Changing an antibody Fv against a PaaI family thioesterase

The target is a PaaI family thioesterase from Pseudomonadota.

Target sequence: MGAVHVRPEDGVVRVRMVPEVRHSNLREHMHGGALLGFMDMALFAAVRGFGVLTAGPASTIDLSAQFISGAELSEPLEARVELLRETGRMLFLRGLIVQSHGNVASFSGTVRKPPAR

Starting Fv, with VH and VL each numbered sequentially: VH: EVQLQESGPSLVKPSQTLSLTCSVTGDSVTSNYWSWIRKFPGNKLEYMGYISRDGDTDYHPSLKSRISITRDTSKNQHYLQLSSVTTEDTATYYCANQRFDYWGEGTLVTVSA VL: DIVLTQSPATLSVTPGDSVSLSCRASQSVLNFLHWYQQKSHESPRLLIKYADELESGIPSRFSGSGSGTDFTLSINSVETEDFGMYFCQQLFFGPVTFGGGTKLEIK

This is the structural model for those sequences.
């Protein structure tokens, strides 16, 4: 994963990543597997950006994505993640990945907090 | 603006339970995560745990068998209990909000026979 | 647990000097690193959040930089009120951890 930077704002956590050449497909765009990896990392980083400070690791329960347009390797990806709901065991989030040309993907996910010990 | 104030006994005997109160003004105790942090002699800071907006807790693993964080929404307060204390629990105890931009003044608790 | 190593442990300077304080994490914490000042008999005061964002009300002579494992707090032209302890804190991996501190003292 390339360099990652996180900026929490009111109601949204912005997660930026600089694509690396190893993320490209044969057509010089970021391949779908790498983009899904970014979405999963963005969920976790956003959980921390919203201030959820669980002592143990959290796990992604589901991740649903719509790929809207190709991701350009020449500019950063930015995921804009919202926390829809937090319960004692679960976090429900949605996100939009953007670049200067517009929307790259939308996604939603559920993250499970580690069990209390 | 948010204000936090710790209160409780300053002296606790070994094997007893340390009990502290954090009083919150300027925010609802259900609108934030509320953390407890302690500072030992020698300037070591230790994060102890939090209570979430929904009342769920998460604790530092080293304290999990002895710690309880609770709240009373009608009094707008949250509480720290630490059982079976020893002299090594002597510290200044702080409460803080989710983003750590508001801290209480801190209260020194000495554990001594 | 993520270990944060702060250096130097003590930094002796004259008012007006510019200084840099180091915090190194045992593994990458992205930019989830905060800096605090704590003067004698006071609570910690948040200075810098997320490695480089200046907290509201903090003088612009303070700045932060770094990402991943290596972070720096810089103070341009130290003033007499700046002497005290400085701590870094990581918030990416649970449990939350703090560095051991750097004491900034008058030379």
């Amino acid at each position: 994963m390339g360099a990652v930077h996180v900026r929490p704002e009111d109601g949204v956590v912005r997660v930026r990543m600089v694509p690396e050449v190893r993320h490209s497909n044969l057509r010089e765009h970021m391949h779908g597997g790498a983009l899904l990896g970014f979405m999963d990392m963005a969920l976790f980083a956003a959980v921390r950006g919203f201030g959820v400070l669980t002592a143990g690791p959290a796990s992604t329960i589901d991740l649903s994505a719509q790929f809207i347009s190709g991701a350009e390797l020449s500019e950063p990806l930015e995921a804009r993640v919202e926390l829809l709901r937090e319960t004692g065991r679960m976090l429900f989030l949605r996100g939009l990945i953007v670049q200067s040309h517009g929307n790259v993907a939308s996604f939603s996910g559920t993250v499970r907090k580690p069990p209390a010990r | 603006e948010v204000q936090l104030q710790e209160s409780g006994p300053s002296l606790v005997k070994p094997s007893q339970t340390l009990s502290l109160t954090c009083s919150v003004t300027g925010d609802s105790v259900t609108s934030n995560y509320w953390s407890w942090i302690r500072k030992f002699p020698g300037n070591k800071l230790e994060y102890m745990g939090y209570i979430s907006r929904d009342g769920d807790t998460d604790y530092h693993p080293s304290l999990k068998s002895r710690i309880s964080i609770t709240r009373d929404t009608s009094k707008n307060q949250h509480y720290l209990q630490l059982s079976s204390v020893t002299t090594e629990d002597t510290a200044t105890y702080y409460c803080a909000n989710q983003r750590f931009d508001y801290w209480g003044e801190g209260t020194l608790v000495t554990v001594s026979a | 647990d993520i270990v944060l190593t702060q250096s130097p442990a003590t930094l002796s300077v004259t008012p007006g000097d510019s200084v840099s304080l180091s915090c190194r994490a045992s593994q990458s914490v992205l930019n989830f690193l905060h800096w605090y000042q704590q003067k004698s008999h006071e609570s910690p005061r948040l200075l810098i959040k997320y490695a480089d964002e200046l907290e509201s009300g903090i003088p612009s002579r303070f700045s932060g930089s770094g990402s991943g494992t290596d972070f720096t707090l810089s103070i341009n032209s130290v003033e007499t009120e700046d002497f005290g302890m400085y701590f870094c804190q990581q918030l990416f991996f649970g449990p939350v951890t703090f560095g051991g501190g750097t004491k900034l003292e008058i030379k």

Every structure and every effect on binding described here is a computer prediction, and none has been measured.

Is the trio of VH Tyr50 to Leu, VL Phe92 to Glu and VL Phe93 to Gln an upgrade over the starting design? No, it is a large predicted downgrade. Originally, VH Tyr50 rests on target Leu53, VL Phe92 covers target Phe44, Ala45 and Arg48, and VL Phe93 grazes that arginine. The variant has no reliable modelled placement. Losing three aromatic rings may explain this, and the starting design remains the incumbent, the best so far.

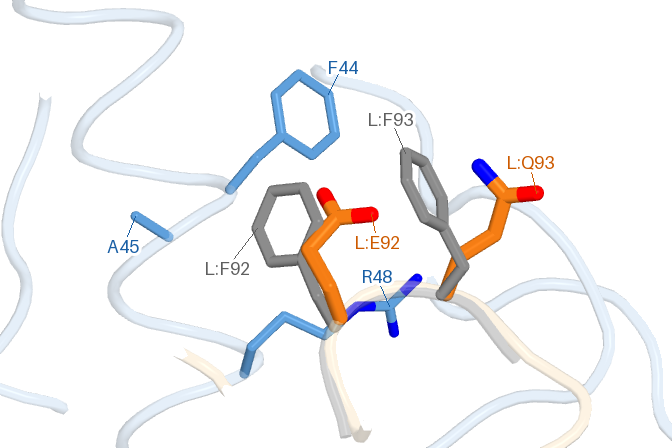
VL Phe92 to Glu and VL Phe93 to Gln, with old side chains in gray, new ones in orange, and target Phe44, Ala45 and Arg48 in blue. The close-ups each come from a single predicted structure, whose polar contacts are dashed; the text follows the consensus of the predictions, so the two can differ.

Does pairing VH Tyr33 to Glu with VL Phe92 to Ile favour binding or disfavour it? The prediction strongly disfavours it, and the incumbent stays. VH Tyr33 lies against target Val52 and hydrogen-bonds to target Glu86, which a glutamate might repel. Isoleucine also removes the ring beside target Phe44. No dependable complex emerges, and neither change can be blamed alone.

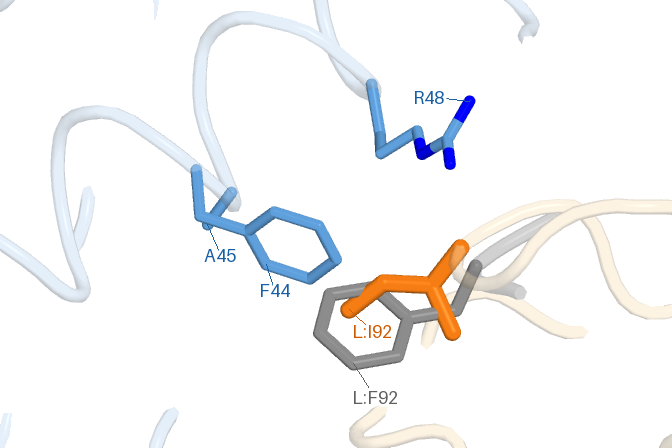
VL Phe92 to Ile, beside target Phe44, Ala45 and Arg48.

What is the verdict on VH Phe100 to Trp? Neutral: predicted binding is about the same. Both rings sit against target Leu53, so the larger one seems to be tolerated without finding anything new to hold. The incumbent keeps its phenylalanine.

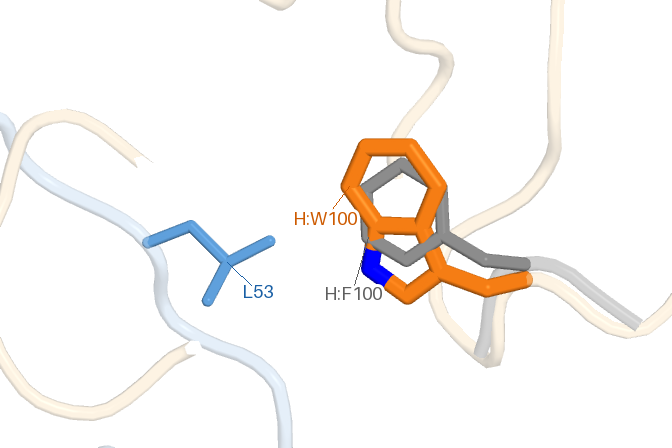
VH Phe100 to Trp, beside target Leu53.

What consequence does VH Tyr50 to Arg, together with VH Gln98 to Tyr, have for binding? It is predicted to become much weaker, so both changes are dropped. The original tyrosine contacts target Leu53, while the glutamine touches target Gly51 and hydrogen-bonds to the backbone of target Phe50. The variant cannot be placed with confidence. A charge beside leucine or a bulky ring against the backbone could be responsible.

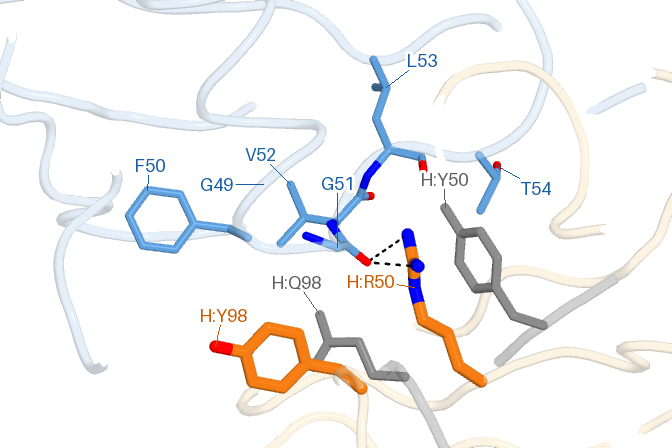
VH Tyr50 to Arg and VH Gln98 to Tyr, with the target stretch from Gly49 to Thr54.

Is VH Asp58 to Ser with VL Phe92 to Asn an upgrade over the incumbent? No, it is computed to be a steep downgrade and is discarded. VH Asp58 meets target Thr54 and Ala55, hydrogen-bonding to the latter's backbone. Serine may be too short for that, and asparagine offers little nonpolar surface to target Phe44, but there is no trustworthy new structure to check either idea.

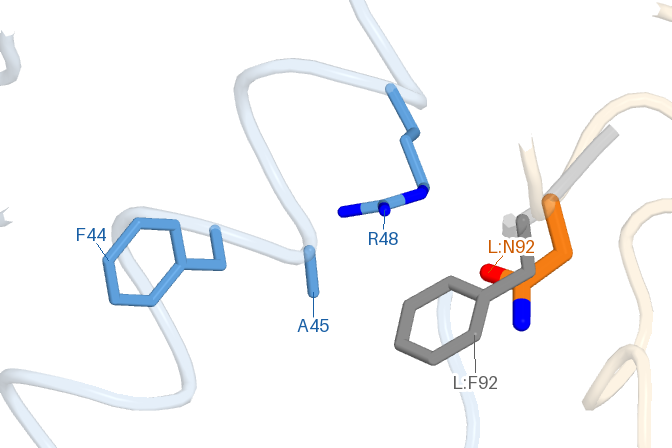
VL Phe92 to Asn, near target Phe44, Ala45 and Arg48.

Does VH Tyr33 to Val, combined with VH Asp54 to Glu, favour binding or disfavour it? It heavily disfavours modelled binding, and the incumbent stands. Valine cannot supply the tyrosine's hydrogen bond to target Glu86. VH Asp54 only skims target Glu86, Thr87 and Gly88, and lengthening it might bring negative charges closer together. How this variant would sit is unresolved.

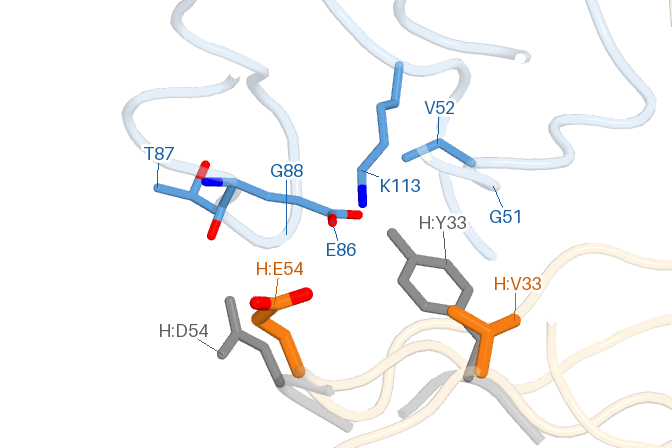
VH Tyr33 to Val and VH Asp54 to Glu, with target Val52, Glu86, Thr87 and Gly88.

What is the verdict on VH Gln98 to Met plus VL Phe93 to Tyr? Unfavourable, with much weaker binding expected, so neither is kept. Methionine lacks the amide that bonds to the backbone of target Phe50, and tyrosine adds a hydroxyl to a ring that only brushes target Arg48. The missing amide is a plausible cause, though the round yields no convincing complex and does not separate the changes.

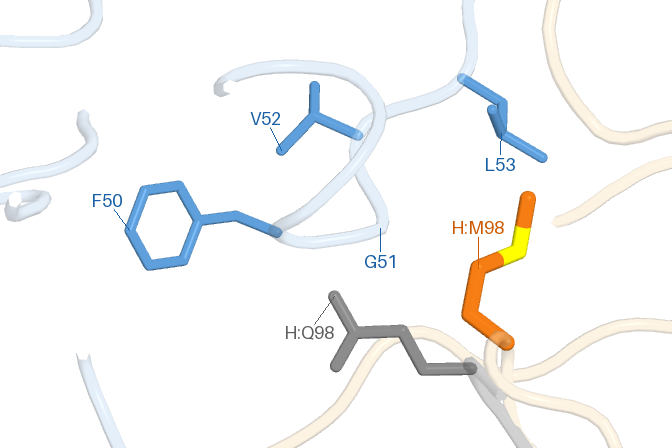
VH Gln98 to Met, alongside target Phe50, Gly51, Val52 and Leu53.

What consequence does VH Tyr50 to Lys have for binding? Predicted binding becomes far weaker, and tyrosine stays. Its ring lies on target Leu53, whereas the lysine variant finds no settled position on the target. This single change shows that the position matters in its own right, probably because a broad ring covers leucine better than a flexible, charged chain does.

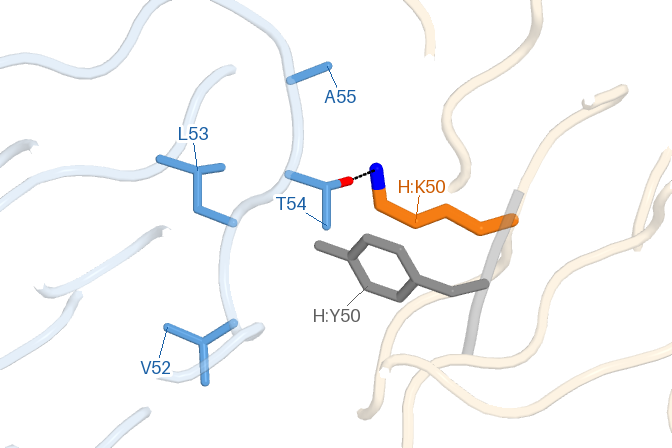
VH Tyr50 to Lys, with target Val52, Leu53, Thr54 and Ala55.

Is the combination of VH Tyr33 to His, VL Phe32 to Leu and VL Leu91 to Ile an upgrade? Yes, it is a predicted upgrade, and all three enter the new incumbent. VL Leu91 hardly reaches target Arg48 and Leu53, but isoleucine presses against Leu53 and hydrogen-bonds through its own backbone to Arg48. VH His33 keeps target Val52 and loses Glu86, while VL Leu32 keeps target Val6 and Arg48 and loses Gly49. VH Gln98 also lets go of target Phe50 and Gly51, and VL Phe92 stops packing against target Arg48. The closer fit at VL position 91 may outweigh these losses, but it is not tested alone.

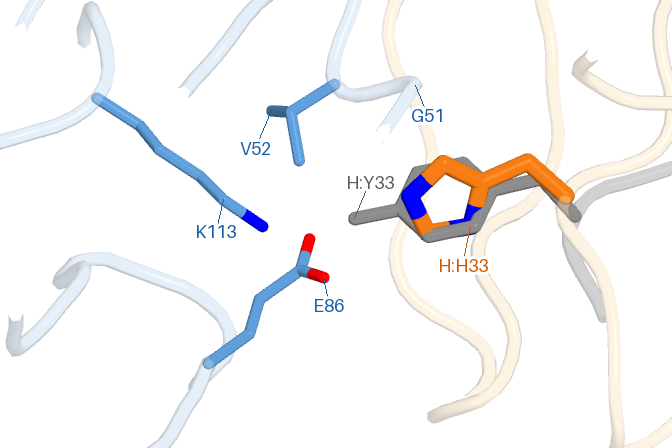
VH Tyr33 to His, among target Gly51, Val52, Glu86 and Lys113.

Do VL Leu32 to Phe, VL Ile91 to Thr and VL Gly94 to Val together favour binding or disfavour it? They disfavour it in the prediction, so the incumbent holds. Phenylalanine regains target Gly49, and valine reaches target Leu53 and Ala55 where glycine made only glancing contacts. Threonine, however, loses the isoleucine's hold on target Arg48 and Leu53, and VH His33 slips off target Val52. This fits a preference for isoleucine at VL position 91 without proving it.

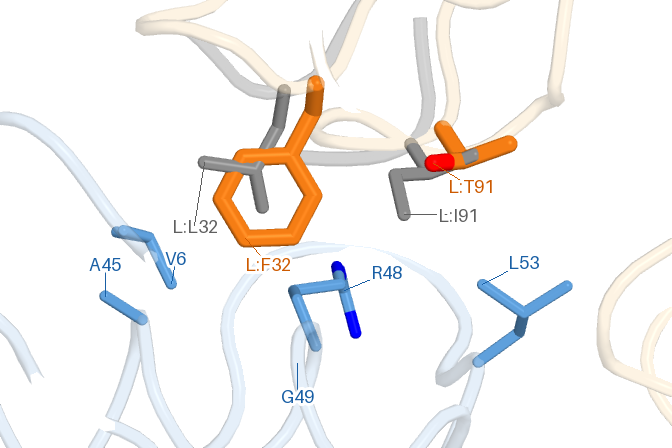
VL Leu32 to Phe and VL Ile91 to Thr, with target Val6, Arg48, Gly49 and Leu53.

What is the verdict on VH Asp54 to Phe with VH Arg99 to His? Favourable: computed binding improves greatly, and this design becomes the incumbent. Where aspartate scarcely met the target, phenylalanine lies across its Glu86, Thr87 and Gly88. Histidine contacts target Phe50, whereas arginine had no consistent partner. Elsewhere, VH Gln98 recovers its bond to the target Phe50 backbone, VL Phe93 meets target Phe44, and the VL Gly94 backbone bonds to target Arg48. Added packing and less negative charge near target Glu86 could both help, so the credit belongs to the pair.

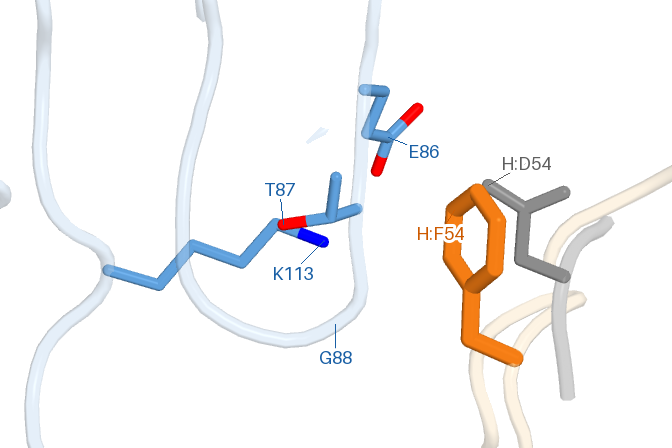
VH Asp54 to Phe, beside target Glu86, Thr87, Gly88 and Lys113.

What consequence does VH His33 to Tyr have for binding? It is predicted to become stronger, and the restored tyrosine is carried forward. Going into this round, histidine touches target Val52 and has acquired a hydrogen bond to target Glu86. Tyrosine keeps both, packs against that glutamate and also bonds to target Lys113, probably thanks to its longer reach. VH Asp56 gains a salt bridge to the same lysine, and the backbones of VH Lys64 and Ile67 bond to target Arg117. The earlier trio may therefore have succeeded despite its histidine.

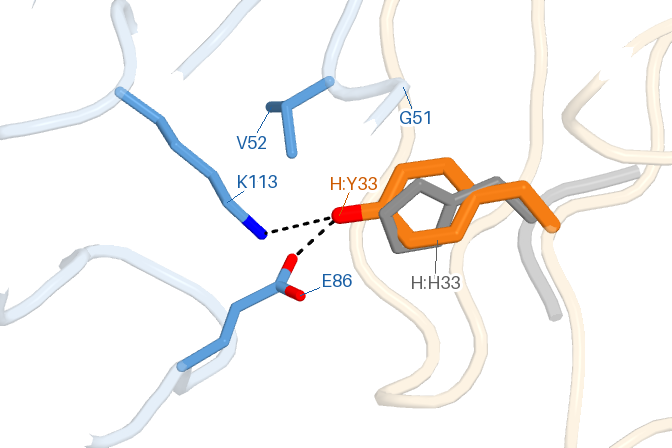
VH His33 to Tyr, among target Gly51, Val52, Glu86 and Lys113.

Is VH Phe54 to Leu an upgrade over the incumbent? No, it is a large downgrade in modelled binding, and phenylalanine stays. Both side chains contact target Glu86 and Thr87, so the local partners do not explain the gap. Farther away, VL Phe92 and Phe93 lose target Phe44, and VH Asp56 comes close to the like charge of target Glu86. The flat ring may help seat the whole Fv.

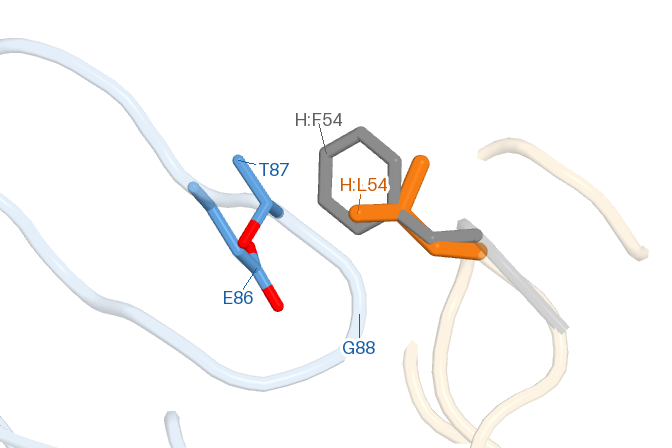
VH Phe54 to Leu, next to target Glu86, Thr87 and Gly88.

Does VL Asn31 to Glu with VL Pro95 to Val favour binding or disfavour it? It is expected to disfavour binding sharply and is not adopted. Asparagine hydrogen-bonds to target His5 and the backbone of target Val6. Glutamate keeps the His5 bond and touches target Val4, but loses Val6. Valine gives up the proline's contact with target Ala55, and the VH Asp56 salt bridge disappears too. Either the longer acidic side chain or a loop loosened by losing proline could be at fault.

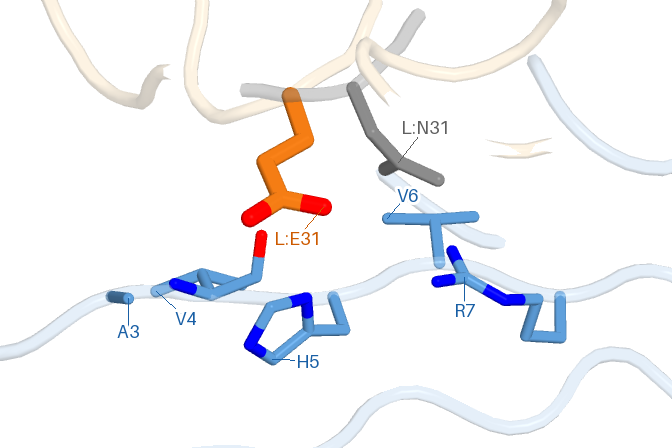
VL Asn31 to Glu, along the target stretch from Ala3 to Arg7.

What is the verdict on VL Phe92 to Lys plus VL Phe93 to Trp? Unfavourable, with weaker predicted binding, so both phenylalanines remain. The new residues still contact target Phe44, the backbone bond from VL position 92 to target Arg48 survives, and tryptophan adds target Pro57. These contacts do not account for the decline, though a charge beside a nonpolar patch and an arginine may be costly.

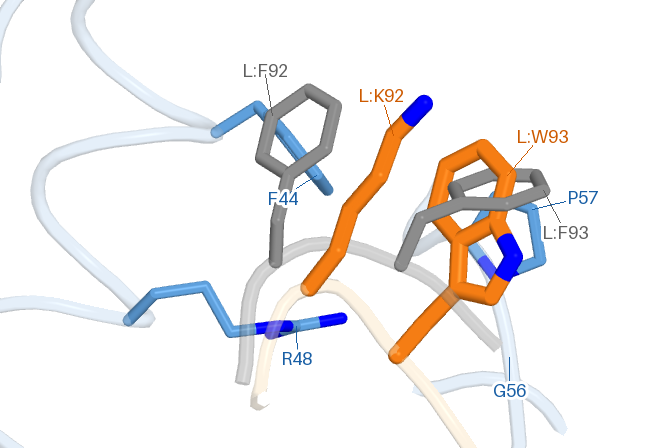
VL Phe92 to Lys and VL Phe93 to Trp, with target Phe44, Arg48, Gly56 and Pro57.

What consequence do VH Tyr59 to Trp and VL Tyr50 to Trp have for binding? Computed binding becomes much weaker, leaving the incumbent in place. The VH residue still contacts target Arg117, and the VL residue keeps target Pro8 while adding Gly49. Other contacts rearrange, with gains around target Leu53 but loss of the salt bridge from VH Asp56 to target Lys113. One or both larger rings may nudge the Fv into a poorer fit.

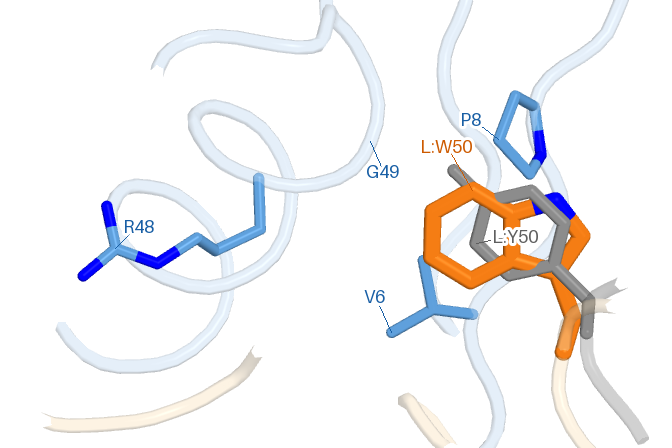
VL Tyr50 to Trp, near target Val6, Pro8, Arg48 and Gly49.

Is VL Asn31 to Gln an upgrade? No, the prediction makes it a major downgrade, and asparagine is retained. Glutamine still bonds to target His5 but loses both the packing and the backbone hydrogen bond at target Val6. Glutamate, which is equally long, loses the same contacts, suggesting that extra length is a problem here even without a charge.

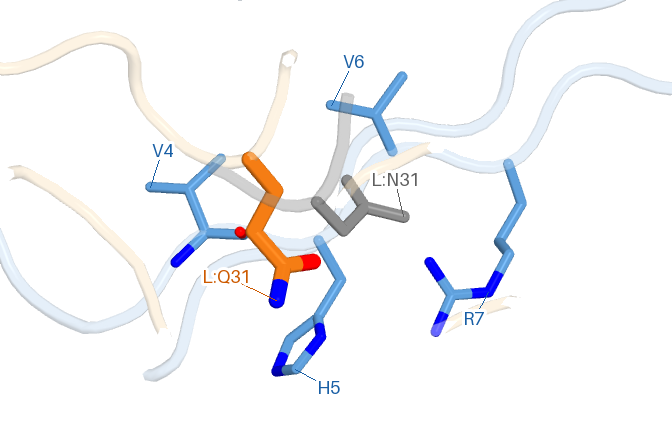
VL Asn31 to Gln, beside target Val4, His5, Val6 and Arg7.

Does VH Asp56 to Arg favour binding or disfavour it? It strongly disfavours predicted binding, so aspartate stays. Aspartate touches target Gly88 and forms a salt bridge with target Lys113. Arginine hydrogen-bonds to the backbones of target Gly88 and Pro114, but forfeits the bridge and lies against the positive target Arg89. The new bonds apparently cannot make up for the reversed charge.

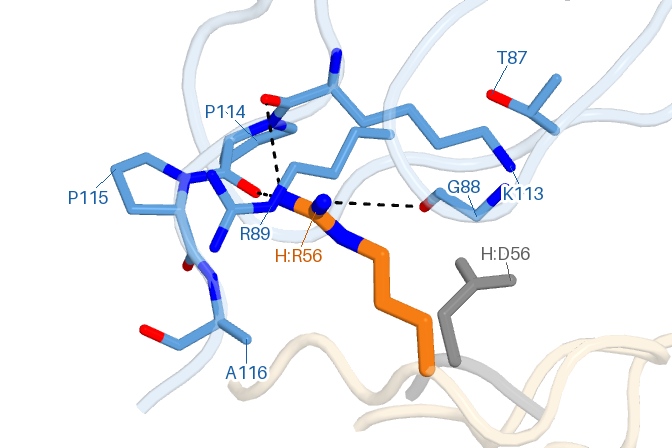
VH Asp56 to Arg, with target Gly88, Arg89, Lys113 and Pro114.

The best design overall is the incumbent from the round that restores VH Tyr33. It differs from the start by VH Asp54 to Phe, VH Arg99 to His, VL Phe32 to Leu and VL Leu91 to Ile. Its predicted binding is far better, and its interface is modelled with confidence.

Final sequence: VH: EVQLQESGPSLVKPSQTLSLTCSVTGDSVTSNYWSWIRKFPGNKLEYMGYISRFGDTDYHPSLKSRISITRDTSKNQHYLQLSSVTTEDTATYYCANQHFDYWGEGTLVTVSA VL: DIVLTQSPATLSVTPGDSVSLSCRASQSVLNLLHWYQQKSHESPRLLIKYADELESGIPSRFSGSGSGTDFTLSINSVETEDFGMYFCQQIFFGPVTFGGGTKLEIK

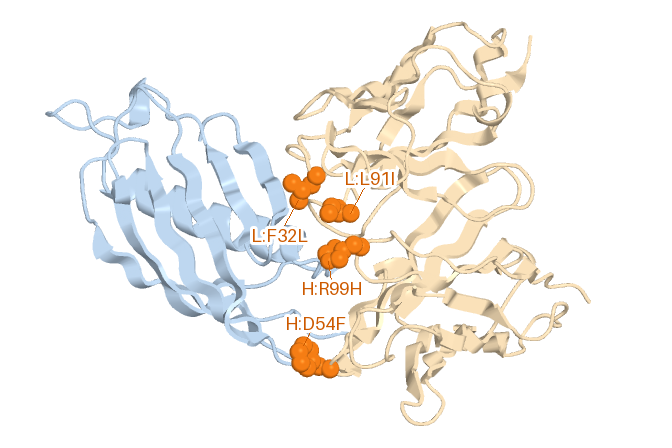
The whole final complex, with the target in pale blue, the binder in pale orange and side chains that differ from the start as orange spheres.

Around target Glu86 to Gly88 and Lys113, the predictions favour rings and a complementary charge: VH Tyr33 to pack and hydrogen-bond, VH Phe54 to cover the surface, and VH Asp56 to pair with the lysine. At target His5 and Val6, they favour the short amide of VL Asn31. Target Leu53 is best served by nonpolar cover from VH Tyr50 and either Phe or Trp at VH position 100. Single changes support each of these preferences. Support for VL Ile91 at target Leu53, VL Phe92 and Phe93 at target Phe44, and VH Gln98 at the target Phe50 backbone comes only from combined changes, as does that for VL Leu32 and VH His99.

The predictions argue against lysine at VH position 50, leucine at VH position 54, a positive charge at VH position 56 and a longer side chain at VL position 31. They also caution against adding bulk just to gain a contact, since this target appears to reward side chains whose length, shape and charge preserve the fit of the whole interface.